The target was a DUF3343 domain-containing protein from Candidatus Stercoripulliclostridium, possibly a single domain of it.

Target sequence: MNYLAPFKSRSEAFRLSRALNERHIASAIVNTPRSLGVSCGLTVVFDSSRLELVKELVSQLNLVSSQGIFRK

Starting antibody Fv, with heavy chain (HC) and light chain (LC) each numbered sequentially: VH: QVQLQQWGAGLLKPSETLSLTCAVYGVSISGYLWYWIRQPPGKGLEWIGEIYHNGITNYNPSLKSRVTISVDTSKNQFSLKLSSVTAADTAVYYCARELPAVPGVPSDAIDIWGQGTMVTVSS VL: DIQMTQSPSSLSASVGDRVTITCRASQSISNFLNWYQQKPGKAPKLLIYAVKYLQSGVPSRFSGSGSGTDFTLTISSLQPEDFATYYCQQSDNYPWTFGQGTKLEIK

This is the structural model for those sequences.
Amino acid sequence: MNYLAPFKSRSEAFRLSRALNERHIASAIVNTPRSLGVSCGLTVVFDSSRLELVKELVSQLNLVSSQGIFRK
Amino acid sequence: QVQLQQWGAGLLKPSETLSLTCAVYGVSISGYLWYWIRQPPGKGLEWIGEIYHNGITNYNPSLKSRVTISVDTSKNQFSLKLSSVTAADTAVYYCARELPAVPGVPSDAIDIWGQGTMVTVSS
Amino acid sequence: DIQMTQSPSSLSASVGDRVTITCRASQSISNFLNWYQQKPGKAPKLLIYAVKYLQSGVPSRFSGSGSGTDFTLTISSLQPEDFATYYCQQSDNYPWTFGQGTKLEIK
């Protein structure tokens, strides 16, 4: 898993993780790496094959604290 | 209907370890952030720390050297240990859950609280 | 740590009064400001999240406003059940911190 979706709001990170889990898609939650240069918070880690789905979920769930999506 | 029930020893001597457990009913512990918060008698609230079911923790720096928060997903429970207690640790201790995300409204508020456990550290 | 300072520390008011309580953060917390009500012997209860949004079951006489560093909780017409201690709390940066509380008493 090599893509990172950092969130300022911890509850929004969990909302995305739960949506992926409901679809049986593997993900992990980590503390947001300082190397990303964004606000502290939590980051959802997922596989590159799921990039477009994750973008769509961020939009559909209106996760407004998203700080973008990054590649490891 | 989500409910939190907490227990543990309410009377400790100095230098002992405080140990509290919070049981979660009505929802799986997985997928939410869980908190410990304390309130000394007649005083304000202090956040102790948080845990996610995968073991990620964040602690108040003022307590970090003495605090451990753990989760047991098989029992749907999480726990607090605070080592080397003193009279300054006398407080009501609460377990709590994060407010689940509301679309478009990030807040990270605290939605559901346990009943509280009074912990007294004798002098 | 972000310090949260409430004003006043205590307040006496009558049923029917309009009451305002202020909360100031030592640095910008954006809209990550929440309000809690606590009655003696009870756990705190979430009233308002993200500055202005009422938690389910909270009467519409409660409202919140502000941004950045300065925030206000308003009770438009005080009821007997509103006599309690009120806390603001920031959820912008670790550690989460609470204001010292405002005790609202019956006049």

All structures and binding outcomes here came from computation, not from experimental measurement.

## Trial 1

The substitutions were Y to I at HC position 32, G to V at HC position 104 and D to N at LC position 92. HC Y32 had grazed target F14 and R18, HC G104 had shared a backbone hydrogen bond with target N62, and LC D92 had formed a salt bridge and backbone hydrogen bond with target K8.

Relative to the starting design, the variant was predicted to bind far worse and was dropped. It could not be placed reliably on the target. Removing the charge opposite K8 may have contributed, but no substitution was isolated.

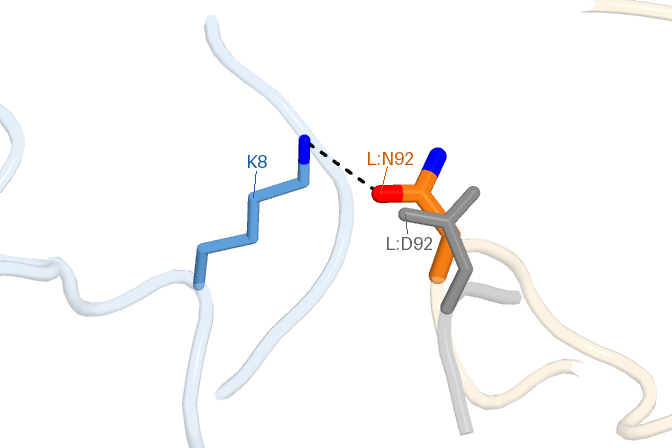
D to N at LC position 92 beside target K8, with the old side chain gray, the new one orange and target residues blue. In every panel, a dashed line is a polar contact in that particular model; the text counts only contacts that most of the models share.

## Trial 2

G became L at HC position 31, in CDR-H1. The glycine had only brushed target F14 and R18.

This substitution seemed to help predicted binding, and the variant became the running best. HC L31 lay against target R18 and hydrogen-bonded to it through the backbone, while HC Y52 reached target L42. Leucine probably supplied a nonpolar surface for the arginine's long aliphatic stem.

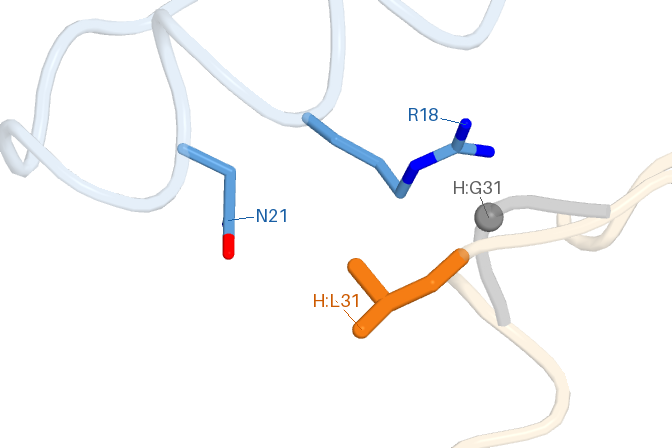
G to L at HC position 31, with target R18 and N21.

## Trial 3

A became G at HC position 101, in CDR-H3. The alanine had rested against S11, E12 and R15 on the target helix.

The variant was predicted to bind less strongly than the running best and was set aside. The glycine hardly reached S11 and R15. HC P103 and S107 gained contacts, but HC D108 lost its hydrogen bond to target S11. Removing the methyl group may have loosened the loop's fit.

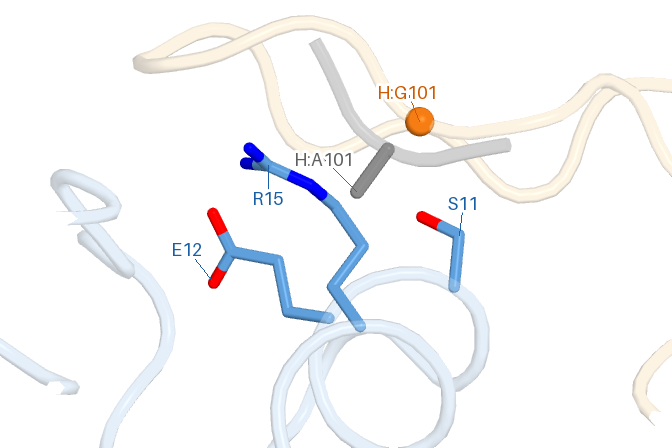
A to G at HC position 101, with target S11, E12 and R15.

## Trial 4

Y became V at HC position 35. The tyrosine had made only marginal contact with target R10.

Relative to the running best, the valine variant was expected to bind far worse and was discarded. No dependable binding pose emerged. So faint a contact did not explain the result; the ring may instead have supported the surrounding antibody loops.

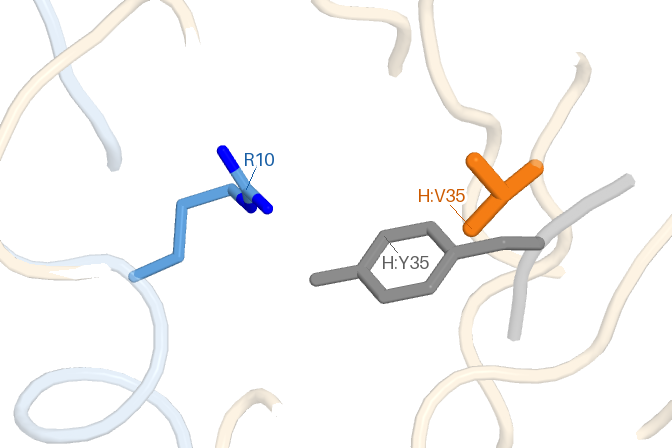
Y to V at HC position 35, with target R10.

## Trial 5

L became Y at HC position 33, and P became L at HC position 103. L33 had sat against target R10 and F14, while P103 had skimmed target L61 and N62.

The pair seemed to hurt predicted binding badly and was not kept. The model found no convincing complex. Tyrosine may have crowded the space between R10 and F14, or losing proline may have unsettled CDR-H3.

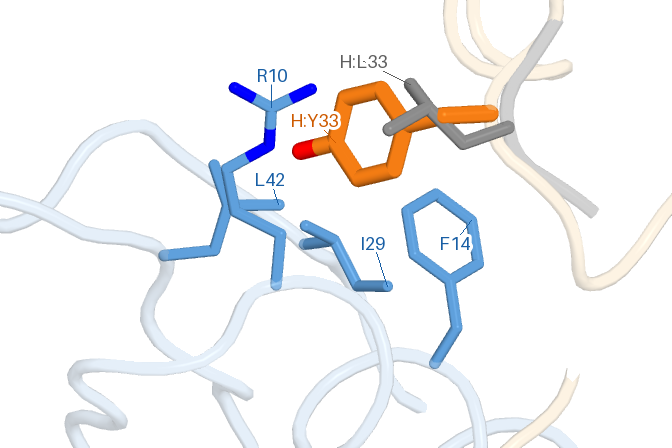
L to Y at HC position 33, overlaid on the earlier design's pose, with target R10, F14, I29 and L42.

## Trial 6

P became L at HC position 106, and W became Q at LC position 96. The proline had contacted target V64 and S65, and the tryptophan had leaned on target R10.

The variant was expected to bind far less strongly than the running best, which stood. Its position on the target was uncertain. Both substitutions removed rings that could have held the site in shape, and their effects could not be separated.

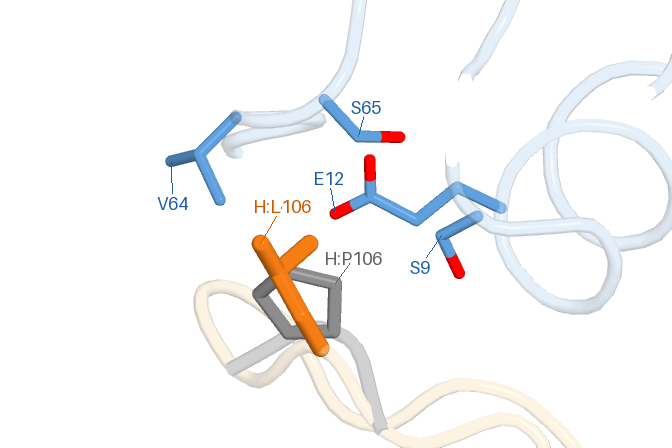
P to L at HC position 106, with target S9, E12, V64 and S65.

## Trial 7

E became L at HC position 98, and Y became L at LC position 94. The glutamate had touched target S11 and formed a salt bridge with target R18; the tyrosine had lain against target R10.

Relative to the running best, this variant was predicted to bind far better, and both leucines were carried forward. Both contacted R10, and HC L98 also met S11. HC E50 now pressed against R10, and the backbone of HC S107 bonded to S11, although HC L31 lost its packing against R18 and LC W96 against R10. A snugger enclosure of R10 may have outweighed the lost salt bridge, but neither leucine could be credited alone.

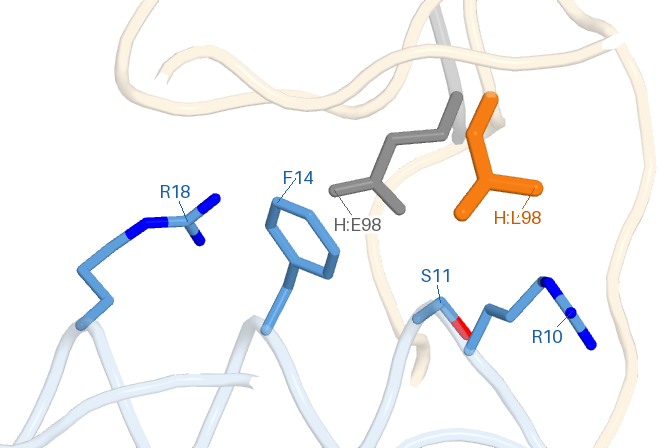
E to L at HC position 98, with target R10, S11, F14 and R18.

## Trial 8

A became G at HC position 101 again, now in the updated running best. The alanine had still contacted target S11, E12 and R15.

The substitution seemed neutral for predicted binding and was not adopted. Glycine again made little contact, but HC L31 and Y32 settled against target R18, and HC P103 against target R15. These gains may have offset the missing methyl group. The contrast with trial 3 suggested that its value depended on the surrounding residues.

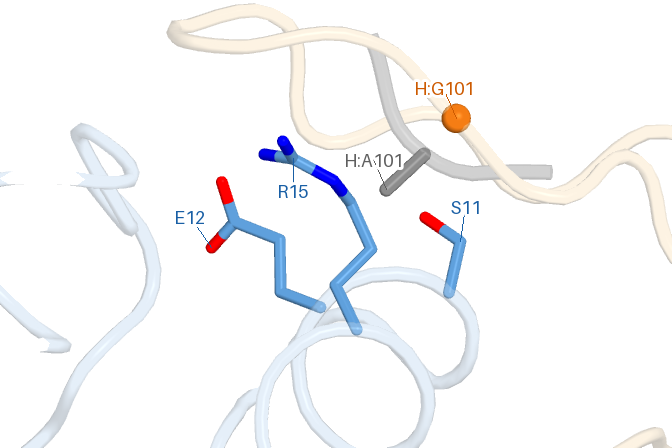
A to G at HC position 101, with target S11, E12 and R15.

## Trial 9

L became F at HC position 33, and G became W at HC position 104. The leucine had contacted target R10 and F14, and the glycine had bonded backbone to backbone with target N62.

Computed binding was far weaker than for the running best, and the variant was dropped. No trustworthy pose was obtained. As in trial 5, an aromatic ring at position 33 may have been too bulky, though the tryptophan could equally have been responsible.

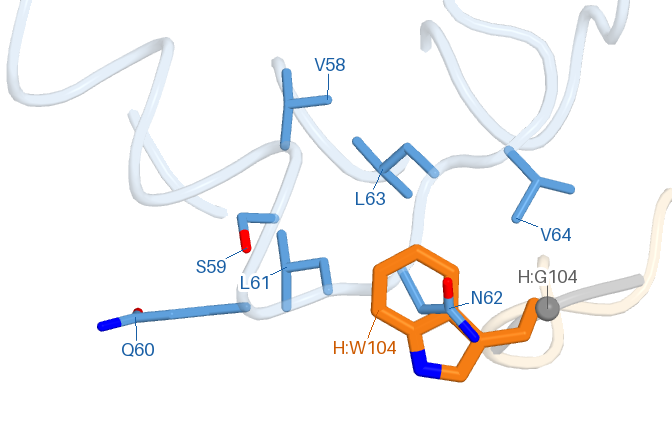
G to W at HC position 104, overlaid on the earlier design's pose, with target V58 through V64.

## Trial 10

In CDR-H3, L became S at HC position 99, A became G at position 101 and S became A at position 107. L99 had grazed target S11, A101 had contacted target S11, E12 and R15, and the backbone of S107 had bonded to S11.

Relative to the running best, the variant was predicted to bind better, and all three substitutions were kept. S99 remained peripheral, A107 preserved the bond to S11, and the backbone of G101 now bonded to R15. HC L31 and Y32 closed on target R18, with L31 also reaching target N21. Smaller side chains may have let the loop settle closer to the helix. Glycine alone had been neutral in trial 8, so the gain apparently required at least one of its companions.

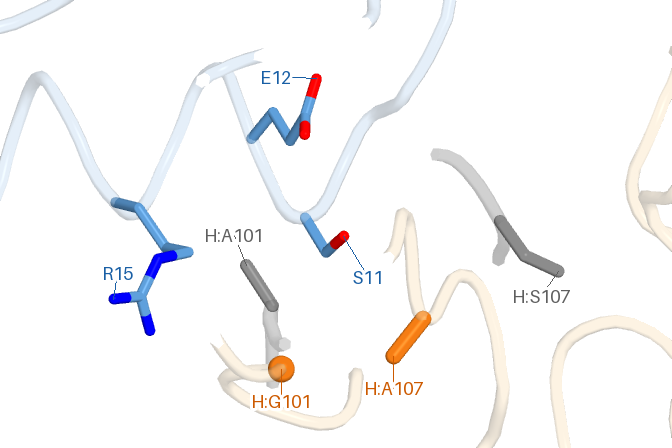
A to G at HC position 101 and S to A at HC position 107, with target S11, E12 and R15.

## Trial 11

N became T at HC position 58, and S reverted to L at HC position 99. The asparagine had hydrogen-bonded to N31 on a target strand, while the serine had scarcely touched target S11.

The pair seemed to hurt predicted binding greatly and was rejected. Threonine lost the hydrogen bond, perhaps through its shorter reach. L99 stayed peripheral, but the backbone of HC P100 lost its bond to target R15, so a shift in CDR-H3 may also have mattered.

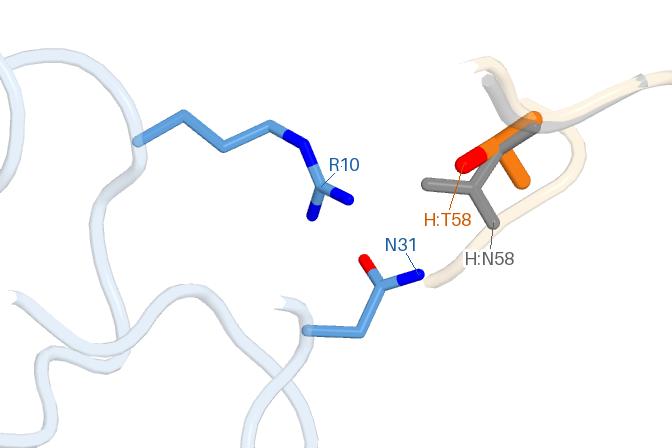
N to T at HC position 58, with target R10 and N31.

## Trial 12

V became A at HC position 105. The valine had made only glancing contact with target E12.

The variant was predicted to bind about as strongly as the running best, which was retained. Alanine made no persistent target contact, suggesting that this side chain contributed little.

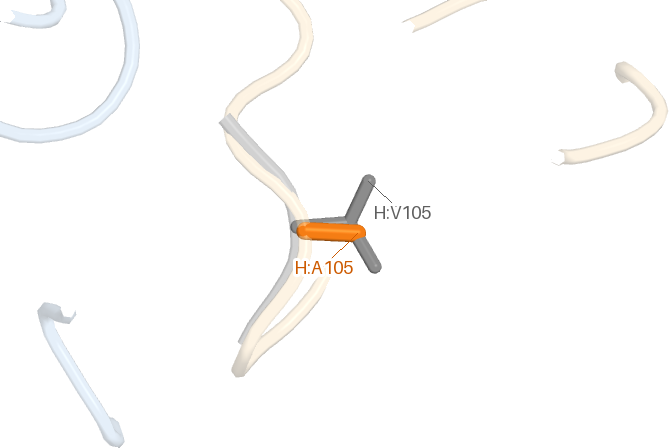
V to A at HC position 105, with no target residue close enough to be drawn.

## Trial 13

L became F at HC position 98, and P became G at HC position 103. The leucine had contacted target R10 and S11, and the proline had rested on target R15.

Relative to the running best, the variant was expected to bind far worse and was dropped. F98 kept the same partners and G103 formed a backbone hydrogen bond to R15, but HC L31 and Y32 lost their packing against target R18. The larger ring or the more flexible loop may have displaced CDR-H1.

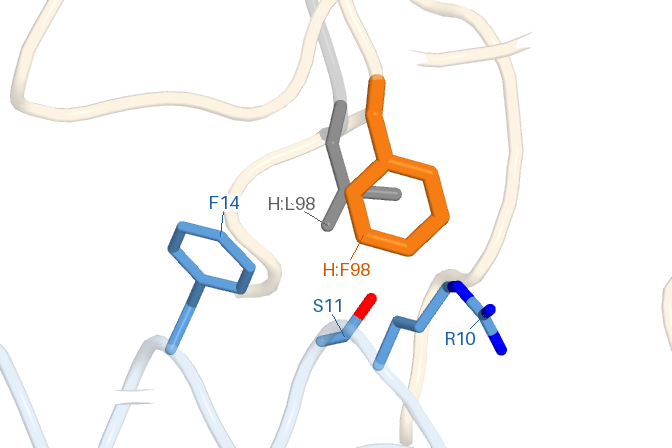
L to F at HC position 98, with target R10, S11 and F14.

## Trial 14

L became I at HC position 31, L became N at HC position 98, and F became I at LC position 32. HC L31 had covered target R18 and N21, HC L98 had contacted target R10 and S11, and LC F32 had lain against target K8 and S9.

The combination seemed to hurt predicted binding severely and was not kept. HC I31 retained only the backbone bond to R18, HC N98 made faint contact, and LC I32 had no lasting partner. The loss probably reflected thinner nonpolar packing across these sites.

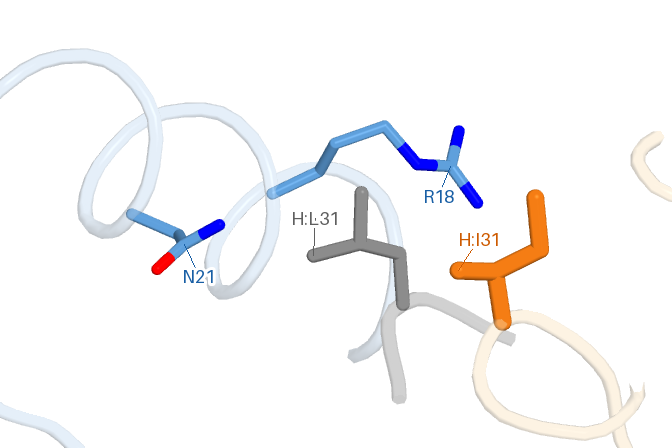
L to I at HC position 31, with target R18 and N21.

## Trial 15

L became P at HC position 31, and N became E at HC position 58. The leucine had contacted target R18 and N21, with a backbone bond to R18; the asparagine had bonded to target N31.

The variant was expected to bind far less strongly than the running best and was discarded. E58 still bonded to N31, but P31 merely brushed target F14, and HC Y32 and P100 also lost contacts with R18. Proline's constrained backbone may have disrupted this patch, although the glutamate could not be cleared.

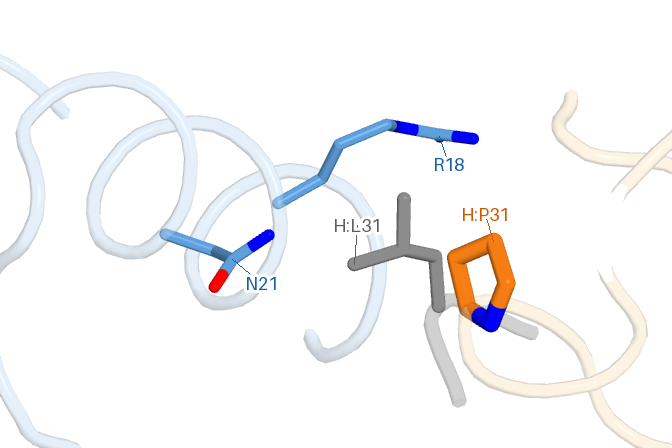
L to P at HC position 31, with target R18 and N21.

## Trial 16

Y became M at HC position 52, and G became H at HC position 104. The tyrosine had contacted target F14 and I29, and the glycine had shared a backbone bond with target N62.

Relative to the running best, the variant was predicted to bind about the same and was not adopted. M52 covered F14, I29 and target L42, while HC I56 lost contact with the latter two. H104 rested against N62 in place of the bond. Methionine appeared to suit this hydrophobic patch, and glycine was apparently not essential at position 104.

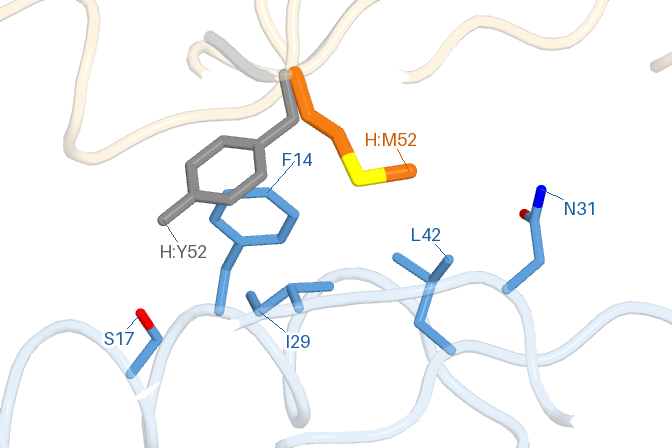
Y to M at HC position 52, with target F14, S17, I29, N31 and L42.

## Trial 17

P became Y at HC position 100, P became K at HC position 103, and D became E at HC position 108. The backbone of P100 had bonded to target R15 and R18, and P103 had contacted R15. D108 had hydrogen-bonded to the target's S9 and S11 and to the backbone of R10 and S11.

The set seemed to hurt predicted binding greatly and was dropped. E108 kept the aspartate's contacts, but Y100 moved to target F14, K103 turned toward target Q60, L61 and N62, and HC L31 lost its hold on R18. Removing both prolines may have reshaped the loop away from R15 and R18.

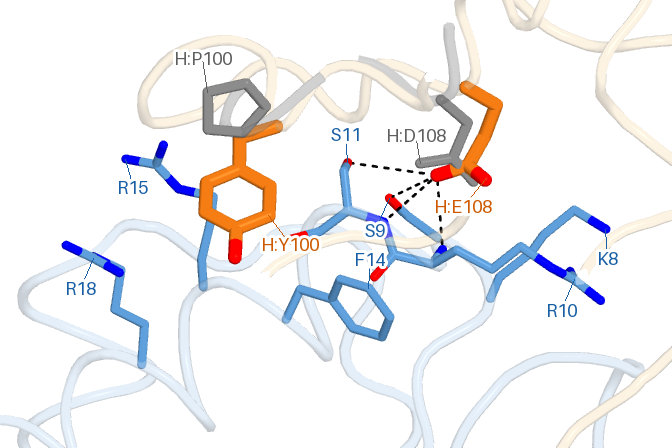
D to E at HC position 108 and P to Y at HC position 100, with target K8 through S11, F14, R15 and R18.

## Trial 18

N became V at HC position 58, and L became F at LC position 94. The asparagine had bonded to target N31, and the leucine had contacted target R10.

Modelled binding was weaker than for the running best, which stayed in place. F94 still met R10, but valine's side chain could not hydrogen-bond to N31. That loss, or the return of an aromatic ring beside R10, may have been the cause.

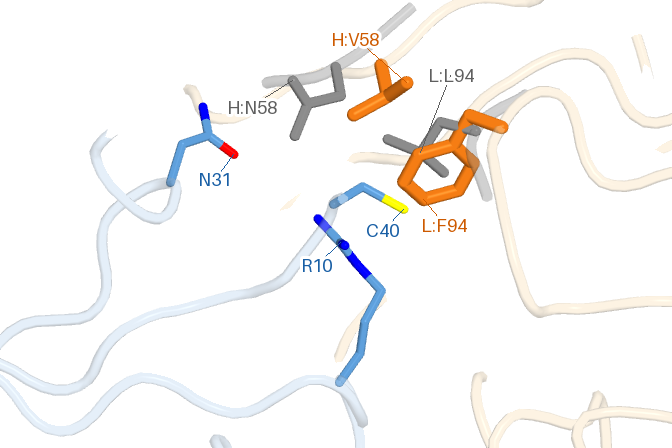
L to F at LC position 94 and N to V at HC position 58, with target R10, N31 and C40.

## What the predictions favored

The best design came from trial 10. It carried HC L31, L98, S99, G101 and A107 with LC L94, had a confidently modelled interface, and was predicted to bind far better than the start.

Final sequence: VH: QVQLQQWGAGLLKPSETLSLTCAVYGVSISLYLWYWIRQPPGKGLEWIGEIYHNGITNYNPSLKSRVTISVDTSKNQFSLKLSSVTAADTAVYYCARLSPGVPGVPADAIDIWGQGTMVTVSS VL: DIQMTQSPSSLSASVGDRVTITCRASQSISNFLNWYQQKPGKAPKLLIYAVKYLQSGVPSRFSGSGSGTDFTLTISSLQPEDFATYYCQQSDNLPWTFGQGTKLEIK

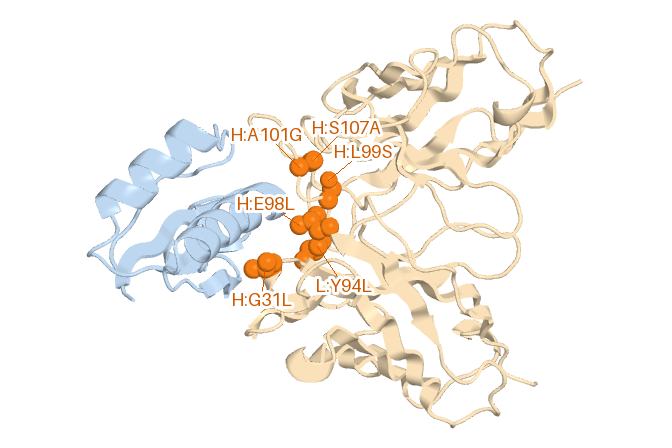
The whole final complex, with the target pale blue, the binder pale orange and side chains that differ from the start as orange spheres.

The predictions favored a close fit along the target helix from R10 to N21. R10 was enclosed by leucines at HC 33, HC 98 and LC 94, with a salt bridge from HC E50. Acidic HC D108 bonded to target S9 through S11. Target R18 was served by HC L31 and Y32, and target R15 by a CDR-H3 with prolines at 100 and 103 and small residues at 99, 101 and 107, where backbone bonds did much of the work.

Beside the helix, the models favored hydrophobic side chains at HC 52 and 56 over target F14, I29 and L42, and a hydrogen-bonding residue at HC 58 facing target N31. Target K8 was met by aromatic LC F32 and acidic LC D92.

The clearest substitution to avoid was Y to V at HC position 35, despite that tyrosine's slight target contact. The predictions also disfavored aromatic rings at HC 33 and 98, isoleucine or proline at HC 31, and removal of the CDR-H3 prolines, although each of these was tested only alongside other substitutions.